Reshaping an antibody interface with quinol monooxygenase

The antibody Fv studied here covers a surface of an Actinomycetes quinol monooxygenase where a helical stretch lies beside a group of strands. The heavy chain mainly meets the helical part and the light chain the strands, and each finds a mixture of hydrophobic side chains, charges and exposed backbone.

Target sequence: MATIVSATWIAIEGHEGTVAESLQSLVEATHAEPGNLVYEVYVDDAEPRVFRIFEKYVDDDAFQAHIDSPHFSEYGTLGAIPHLEGRERRTFRAL

Starting antibody: VH: QVQLVQSGAEVKKPGSSVKVSCKASGYTFSDYLMHWVRQAPGQGLEWIGYINLGRKETEYNQNFKDKATITADESTNTAYMELSSLRSEDTAFYFCARQNDVTDYWGQGTTVTVSS VL: DIQLTQSPSSLSASVGDRVTMSCKSSQSLNILGIPPNNLAWYQQKPGKAPKLLIYWTSSLASGVPSRFSGSGSGTDFTLTISSLQPEDIATYYCHQDAFPYTFGGGTKLEIK

A model of the two together, with the target as the first chain:
């Protein structure tokens, strides 16, 4: 059963560029994961500090592999997360 | 088998300094943030700061900017926190904790006692 | 900055009871209309390090008994123990795992 994730990353004011650069690298690397089906990042038109991340994986193990990956560590944990003031994440099942 | 092993208890006089170590094993040391957290006796948890090992950056709680210095030695997989100008109110347990997506593993804690 | 208020500060219950404790993020935590939910719960026994129980509001950490659960809506979050066991005596902390990395004040749980 596919694992569907919707995440929102809120950059600290003035850190939008750093977060965006890290997310661009994370998108590129995540597409190479054999278990990733979708990984798309959007910036809110009205609020450049708000990034929306839409993700789809073949199963929960594939999502965990994404979180455990070297690229999530490099671009997510080390590159972006320290520059965030908030994170929201929700998981879904396909209807 | 992630492990964070901290240095032993310290008893210090006011005005001195102390350096607590946190040796990491079972994972790639530079892939994680390493936090330091204080817990005064009978009190809650208070974030001190972190070191971003892969970016070689530190960030501190404003209350600790003039008190704590966080460093690391990648060759020994060890993070350090130094407290300066110790006062009796610095008596506490000090923990290291690692973060990837979430903060998941903690060291066993190091007691620092500041007394005459 | 984010503030986390836990209640009650202490709680007594009997073995087998359903135990519920609360963590409320400050009402200014809605950042640009988005309520962060990267809230964790830690169990801490005297003289020991905190141990992760729940992350992302409701995800159970590896090796944690299924009697523990987390939930949350908006700025209000709850840790529940469905049937209290003697080994659950501890202080429980909530934590927002983002700058400035705030902890709640804790709820001390005791057995009657």
């Amino acid at each position: 059963m596919a694992t569907i994730v919707s995440a929102t990353w809120i950059a600290i004011e003035g850190h939008e560029g750093t977060v965006a650069e890290s997310l661009q690298s994370l998108v590129e690397a995540t597409h190479a994961e054999p278990g990733n089906l979708v990984y798309e990042v959007y910036v809110d038109d009205a609020e450049p500090r708000v990034f929306r991340i839409f993700e789809k994986y073949v199963d929960d193990d594939a999502f965990q592999a994404h979180i455990d990956s070297p690229h999530f560590s490099e671009y997510g944990t080390l590159g972006a997360i320290p520059h965030l003031e908030g994170r929201e994440r929700r998981t879904f099942r396909a209807l | 088998q992630v492990q964070l092993v901290q240095s032993g208890a310290e008893v210090k006089k006011p005005g001195s300094s102390v350096k607590v170590s946190c040796k990491a094993s079972g994972y790639t040391f530079s892939d994680y943030l390493m936090h330091w957290v204080r817990q005064a006796p009978g009190q809650g948890l208070e974030w001190i700061g972190y070191i971003n090992l892969g970016r070689k950056e530190t960030e501190y709680n404003q209350n600790f900017k003039d008190k704590a210095t966080i460093t690391a030695d990648e060759s020994t997989n060890t993070a350090y926190m130094e407290l300066s100008s110790l006062r009796s109110e610095d008596t506490a347990f000090y923990f290291c904790a690692r973060q990837n997506d979430v903060t998941d593993y903690w060291g066993q804690g190091t007691t620092v006692t500041v007394s005459s | 900055d984010i503030q986390l208020t836990q209640s009650p500060s202490s709680l007594s219950a009997s073995v087998g009871d359903r135990v519920t404790m609360s963590c409320k993020s400050s009402q200014s935590l809605n950042i640009l209309g988005i309520p962060p939910n990267n809230l964790a719960w830690y169990q801490q026994k005297p003289g020991k390090a905190p141990k992760l129980l729940i992350y992302w509001t409701s995800s159970l950490a590896s090796g944690v008994p299924s009697r523990f659960s987390g939930s949350g809506s908006g700025t209000d979050f709850t840790l529940t123990i469905s049937s209290l066991q003697p080994e659950d005596i501890a202080t429980y902390y909530c934590h927002q795992d983002a700058f400035p990395y705030t902890f709640g004040g804790g709820t001390k749980l005791e057995i009657k």

Antibody residues carry H: or L: for the heavy or light chain, and target residues have no prefix. Numbering runs sequentially along each chain. All structures and outcomes here come from computation, and none reflects a measured affinity. Each candidate is built on the running best, initially the starting antibody, and compared with it.

The first candidate, H:N100H+L:N37D, gives a predicted loss. In CDR-H3, H:N100 hydrogen-bonds to T77 and the I67 backbone, whereas histidine only grazes them. In CDR-L1, L:D37 keeps the bond to the R89 backbone but loses the backbone pairing with R87. Either replacement could be responsible.

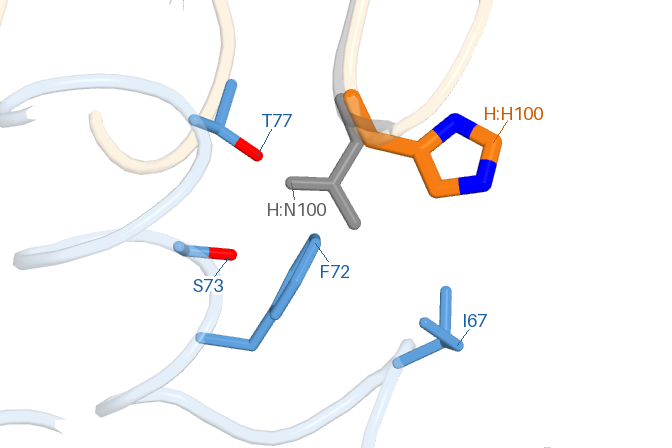
H:N100H beside I67, F72, S73 and T77, with the old side chain gray, the new one orange and target residues blue. Here and below, any dashes link polar atoms that lie close in one sampled model; the text goes by what most predictions agree on, which may be fewer bonds.

L:L32F+L:F99L is predicted to be tolerated, with no clear change, and is not kept. The larger L:F32 adds I10 to the leucine's contacts with E47, R49 and V50, while the smaller L:L99 in CDR-L3 gives up packing on I12. The effects may cancel.

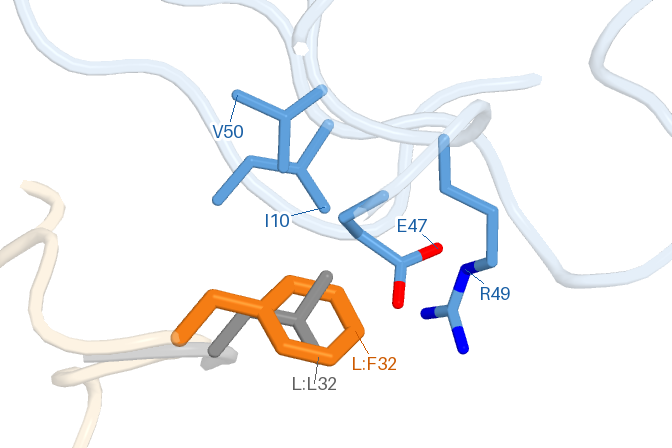
L:L32F among I10, E47, R49 and V50.

H:N100D+L:P36A+L:N38I is expected to hurt. H:D100 keeps none of the asparagine's hydrogen bonds, and its neighbor H:D101 stops packing against I67 and F72. L:A36 still rests on G86, but L:I38 loses R87. Aspartate resembles asparagine in shape but has no side-chain hydrogen-bond donor, which may matter here.

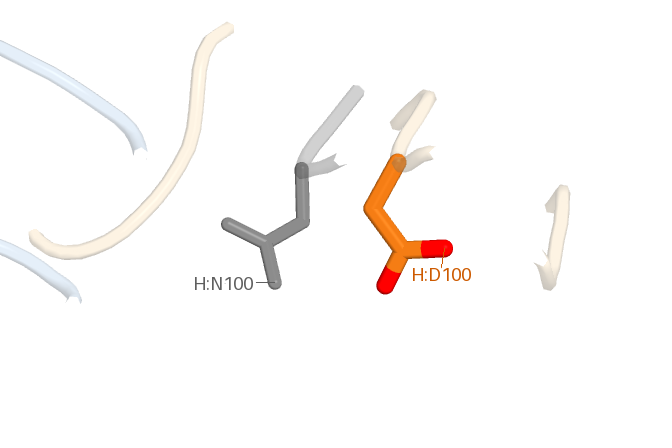
H:N100D, with the old binder laid onto the new pose.

A large predicted loss follows H:N52S+L:P36Q+L:N37D. In CDR-H2, H:N52 packs against L78 and bonds to its backbone, and serine seems too short for either task. L:Q36 gains a bond to the R87 backbone, but L:D37 loses its own pairing there, along with its packing on E88.

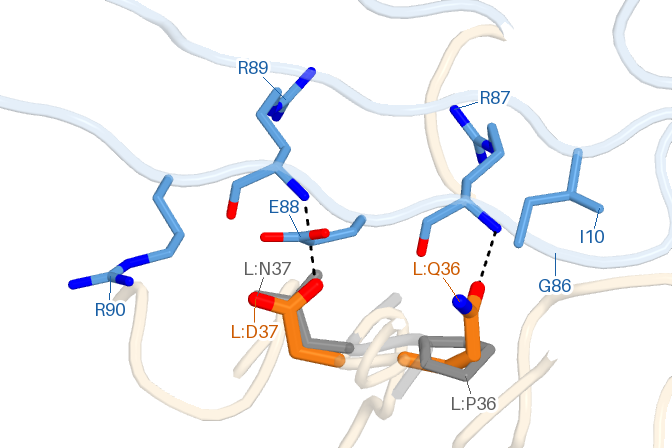
L:N37D and L:P36Q beside I10 and the stretch from G86 to R90.

H:N100Q+L:N38R+L:F99W is predicted to be severely damaging. Larger side chains replace residues that meet I67 and T77, R87, and I12, respectively. Crowding is conceivable, but the complex cannot be modelled reliably enough to read the new contacts.

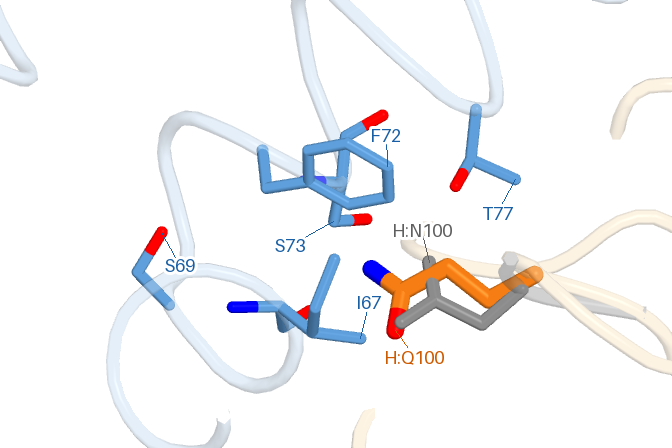
H:N100Q laid onto the earlier design's pose, near I67, S69, F72, S73 and T77.

H:L33I+H:R55L brings a large predicted loss. In CDR-H1, H:I33 keeps P82 but trades L78 for T77. H:L55 lies against L78 and G79, yet cannot reproduce the arginine's hydrogen bond to the E74 backbone. Hydrophobic contact may be a poor substitute for that polar link.

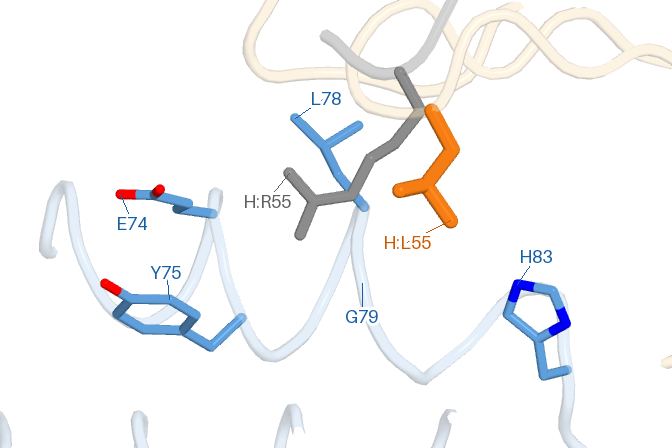
H:R55L with E74, Y75, L78, G79 and H83.

H:L33H+H:R55V+L:P36L is expected to hurt badly. H:H33 loses the packing on L78 and P82, H:V55 makes no lasting contact, and hydrogen bonds from the unchanged H:N52 and H:N100 disappear. L:L36 adds R87 to its contact with G86, so the loosened hold on the helical stretch is the likelier cause.

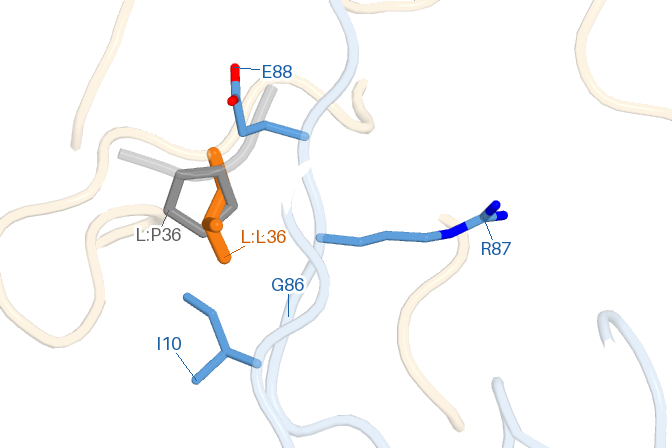
L:P36L near I10, G86, R87 and E88.

H:G54K+H:V102I gives a predicted gain and becomes the running best. Where glycine only brushes L78, H:K54 packs against it, plausibly through the hydrocarbon part of the lysine. Neither H:V102 nor H:I102 consistently touches the target, although the adjacent H:D101 gains a backbone hydrogen bond to T77. The credit cannot be divided between the replacements.

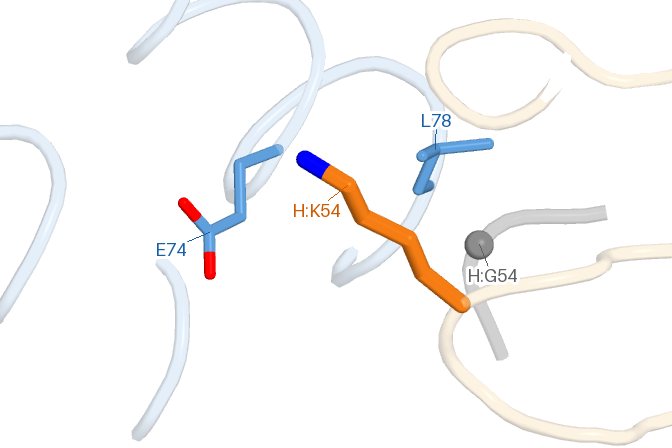
H:G54K beside E74 and L78.

H:D101E+L:I31M is predicted to be damaging. The longer H:E101 preserves the salt bridges with R87 and R89 but loses the bond to T77, and H:N100 releases the I67 backbone. L:M31 also gives up the isoleucine's packing on I10 and E85. Even conservative replacements can disturb a fit.

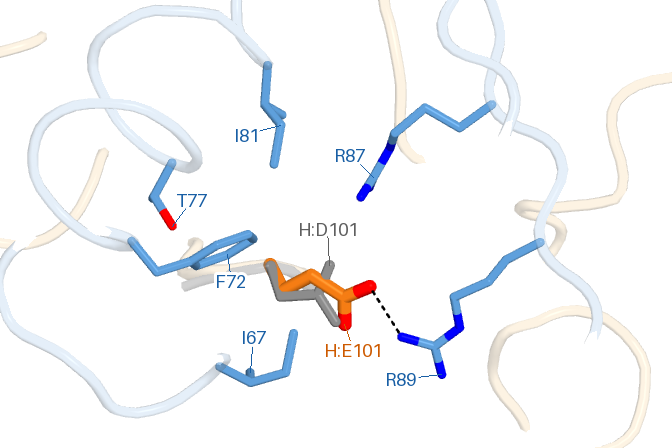
H:D101E among I67, F72, T77, I81, R87 and R89.

For H:N52S+L:N37M, the predicted loss is large. Serine again forfeits the hydrogen bond and close packing with L78. L:M37 still lies against E88 but bonds to neither R87 nor R89. New bonds from L:N38 to the E85 and R87 backbones apparently do not compensate.

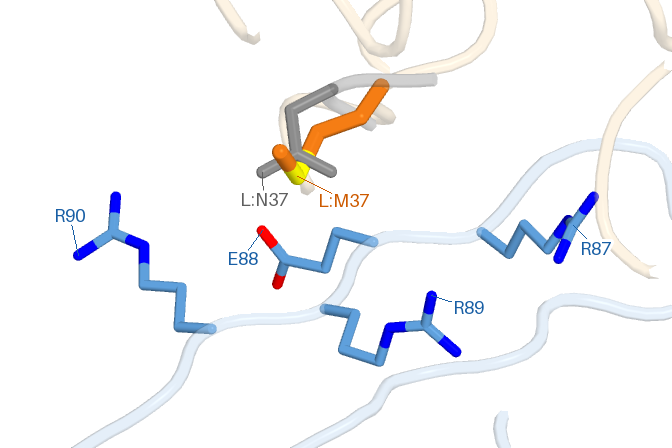
L:N37M alongside R87, E88, R89 and R90.

L:L32F+L:P36V+L:F99Y is predicted to be advantageous, and all three replacements join the running best. L:F32 again reaches I10, L:V36 covers R87 as well as G86, and L:Y99 keeps a ring against I12, although H:N100 loses its bond to I67. Since L:L32F+L:F99L made no clear difference, the valine, the retained ring or the intervening heavy-chain changes may tip the balance.

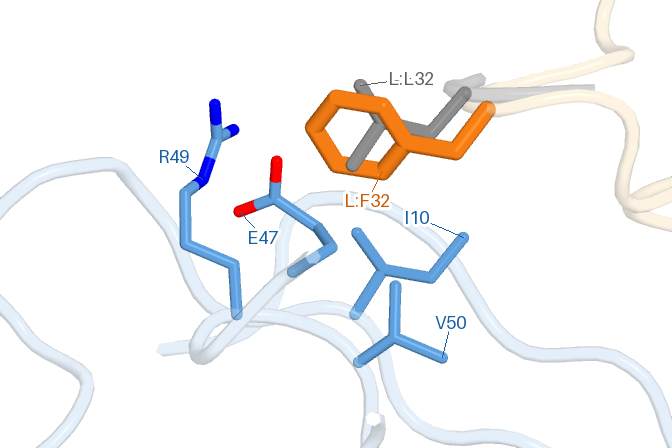
L:L32F with I10, E47, R49 and V50.

H:Y32F+H:N100R+H:I102A yields a predicted loss. H:R100 reaches the backbones of I67, D68 and S69, while H:F32 and H:A102 have little or no contact. Elsewhere, H:D101 loses its bond to T77, H:Y50 leaves P82 and L:W56 leaves E88. Added hydrogen bonds at one position seem not to repay the wider disturbance.

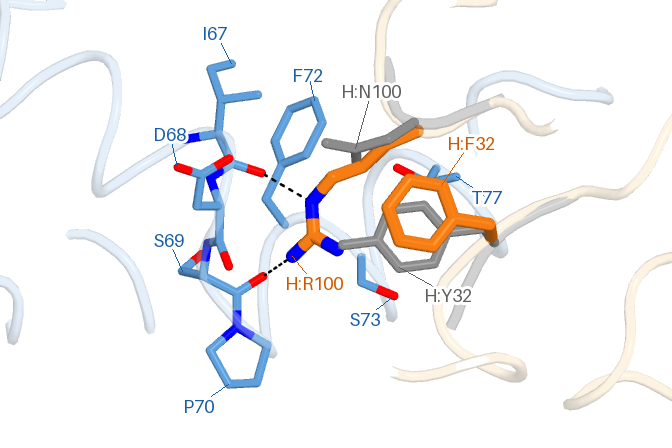
H:N100R and H:Y32F with I67, D68, S69, F72, S73 and T77.

H:L53V+L:P35D is expected to hurt. Neither H:L53 nor H:V53 holds a target contact, whereas L:P35 packs on E88 and aspartate scarcely meets it. Placing an acid near that glutamate, or removing proline's restraint on the loop, could explain the result, which comes despite H:N100 regaining I67.

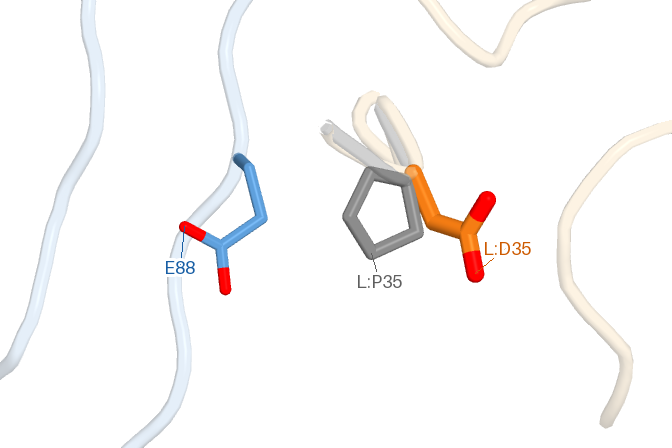
L:P35D beside E88.

H:S30K+H:N52S+H:I102P produces a large predicted loss. H:K30 stays at the fringe of L78, and H:S52 once more lacks the asparagine's hold on it. H:P102 has no stable contact but may distort CDR-H3, since H:D101 loses its packing on I67 and F72 and its bond to T77.

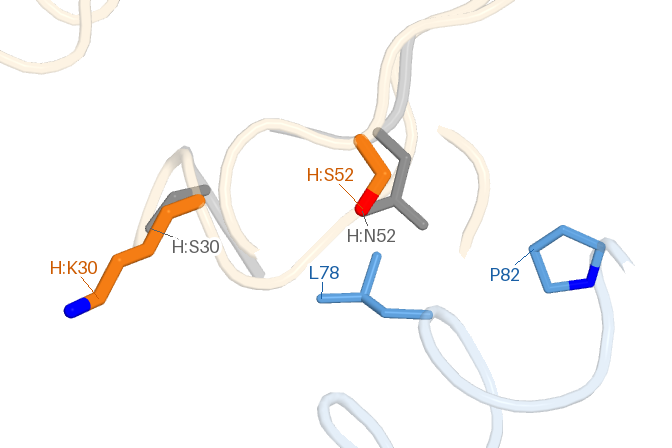
H:N52S and H:S30K with L78 and P82.

H:R55G+L:N37D+L:Y99I is predicted to be strongly damaging. Glycine removes the bond to E74, and L:I99 loses I12. L:D37 keeps the asparagine's hydrogen bonds this time but sets a negative charge close to E88. Repulsion may be why L:I34 and L:P35 also leave that residue.

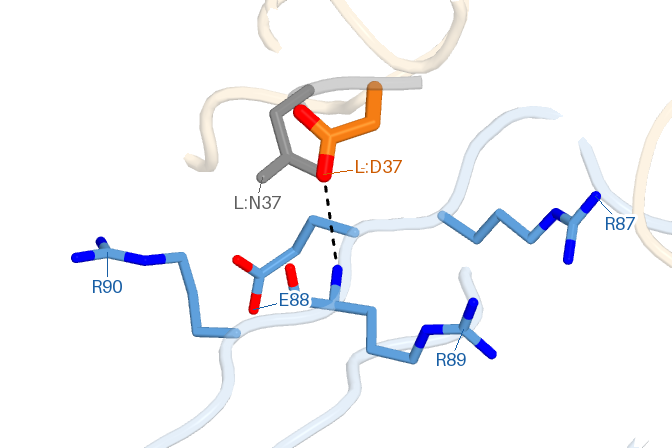
L:N37D next to R87, E88, R89 and R90.

With L:V36D+L:N37A+L:N38Y comes a large predicted loss. L:D36 moves from G86 and R87 to R89, L:A37 lets go of the strand, and L:Y38 lies across R87, E88 and R89. The antibody shifts on the target, losing the salt bridge from H:D101 to R89 and the contacts of L:F32 with E47 and R49. This part of CDR-L1 probably helps position both chains.

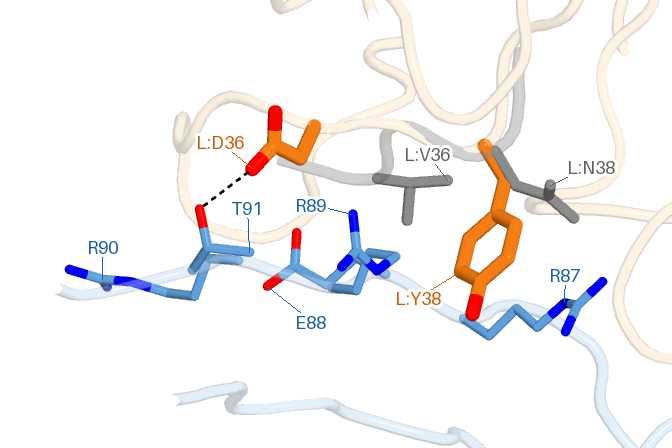
L:V36D and L:N38Y along R87 to T91, with the old binder laid onto the new pose.

H:F29I+H:E57K is expected to help and is carried forward. Neither new residue consistently touches the target, so direct contacts do not explain the result. The effect may be indirect, through the seating of the loops: H:Y32 now packs on S73, H:R55 forms a salt bridge with E74, and H:N100 bonds to D68.

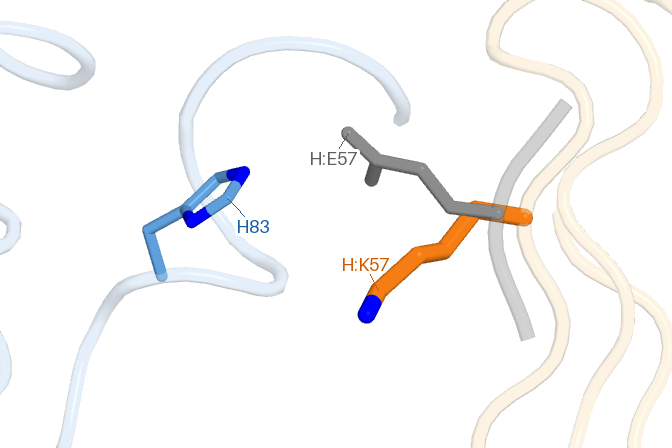
H:E57K with H83.

This candidate is the overall best, with a large predicted gain over the start and a confidently modelled interface. It carries H:F29I+H:G54K+H:E57K+H:V102I+L:L32F+L:P36V+L:F99Y.

Final antibody: VH: QVQLVQSGAEVKKPGSSVKVSCKASGYTISDYLMHWVRQAPGQGLEWIGYINLKRKKTEYNQNFKDKATITADESTNTAYMELSSLRSEDTAFYFCARQNDITDYWGQGTTVTVSS VL: DIQLTQSPSSLSASVGDRVTMSCKSSQSLNIFGIPVNNLAWYQQKPGKAPKLLIYWTSSLASGVPSRFSGSGSGTDFTLTISSLQPEDIATYYCHQDAYPYTFGGGTKLEIK

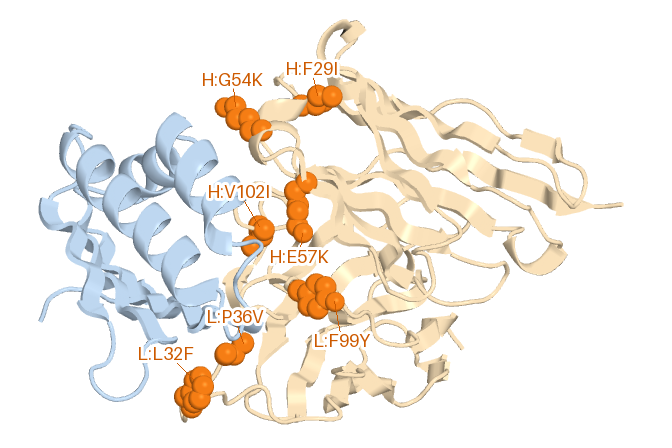
The whole final complex, with the target pale blue, the antibody pale orange and side chains that differ from the start as orange spheres.

On the helical side, the predictions favor well-fitted polar groups surrounded by packing: asparagine at H:52 for the L78 backbone, arginine at H:55 for E74, and asparagine at H:100, although its partners vary. Leucine at H:33 covers L78 and P82, and a long side chain such as lysine at H:54 adds contact with L78. Aspartate at H:101 links this region to R87 and R89.

On the strands, the predictions favor hydrophobic residues at L:31, L:32 and L:34 around I10 and V50, proline at L:35, valine at L:36 and tryptophan at L:56. Asparagine at L:37 bonds to the exposed backbone, and phenylalanine or tyrosine appears to suit L:99.

The predictions disfavor acids in CDR-L1 near E88, shorter side chains at H:52 or H:55, proline at H:102, and every tested departure from H:N100 or L:N37. Because replacements always come in groups here, these preferences are inferences about individual positions, firmest where the same pattern recurs.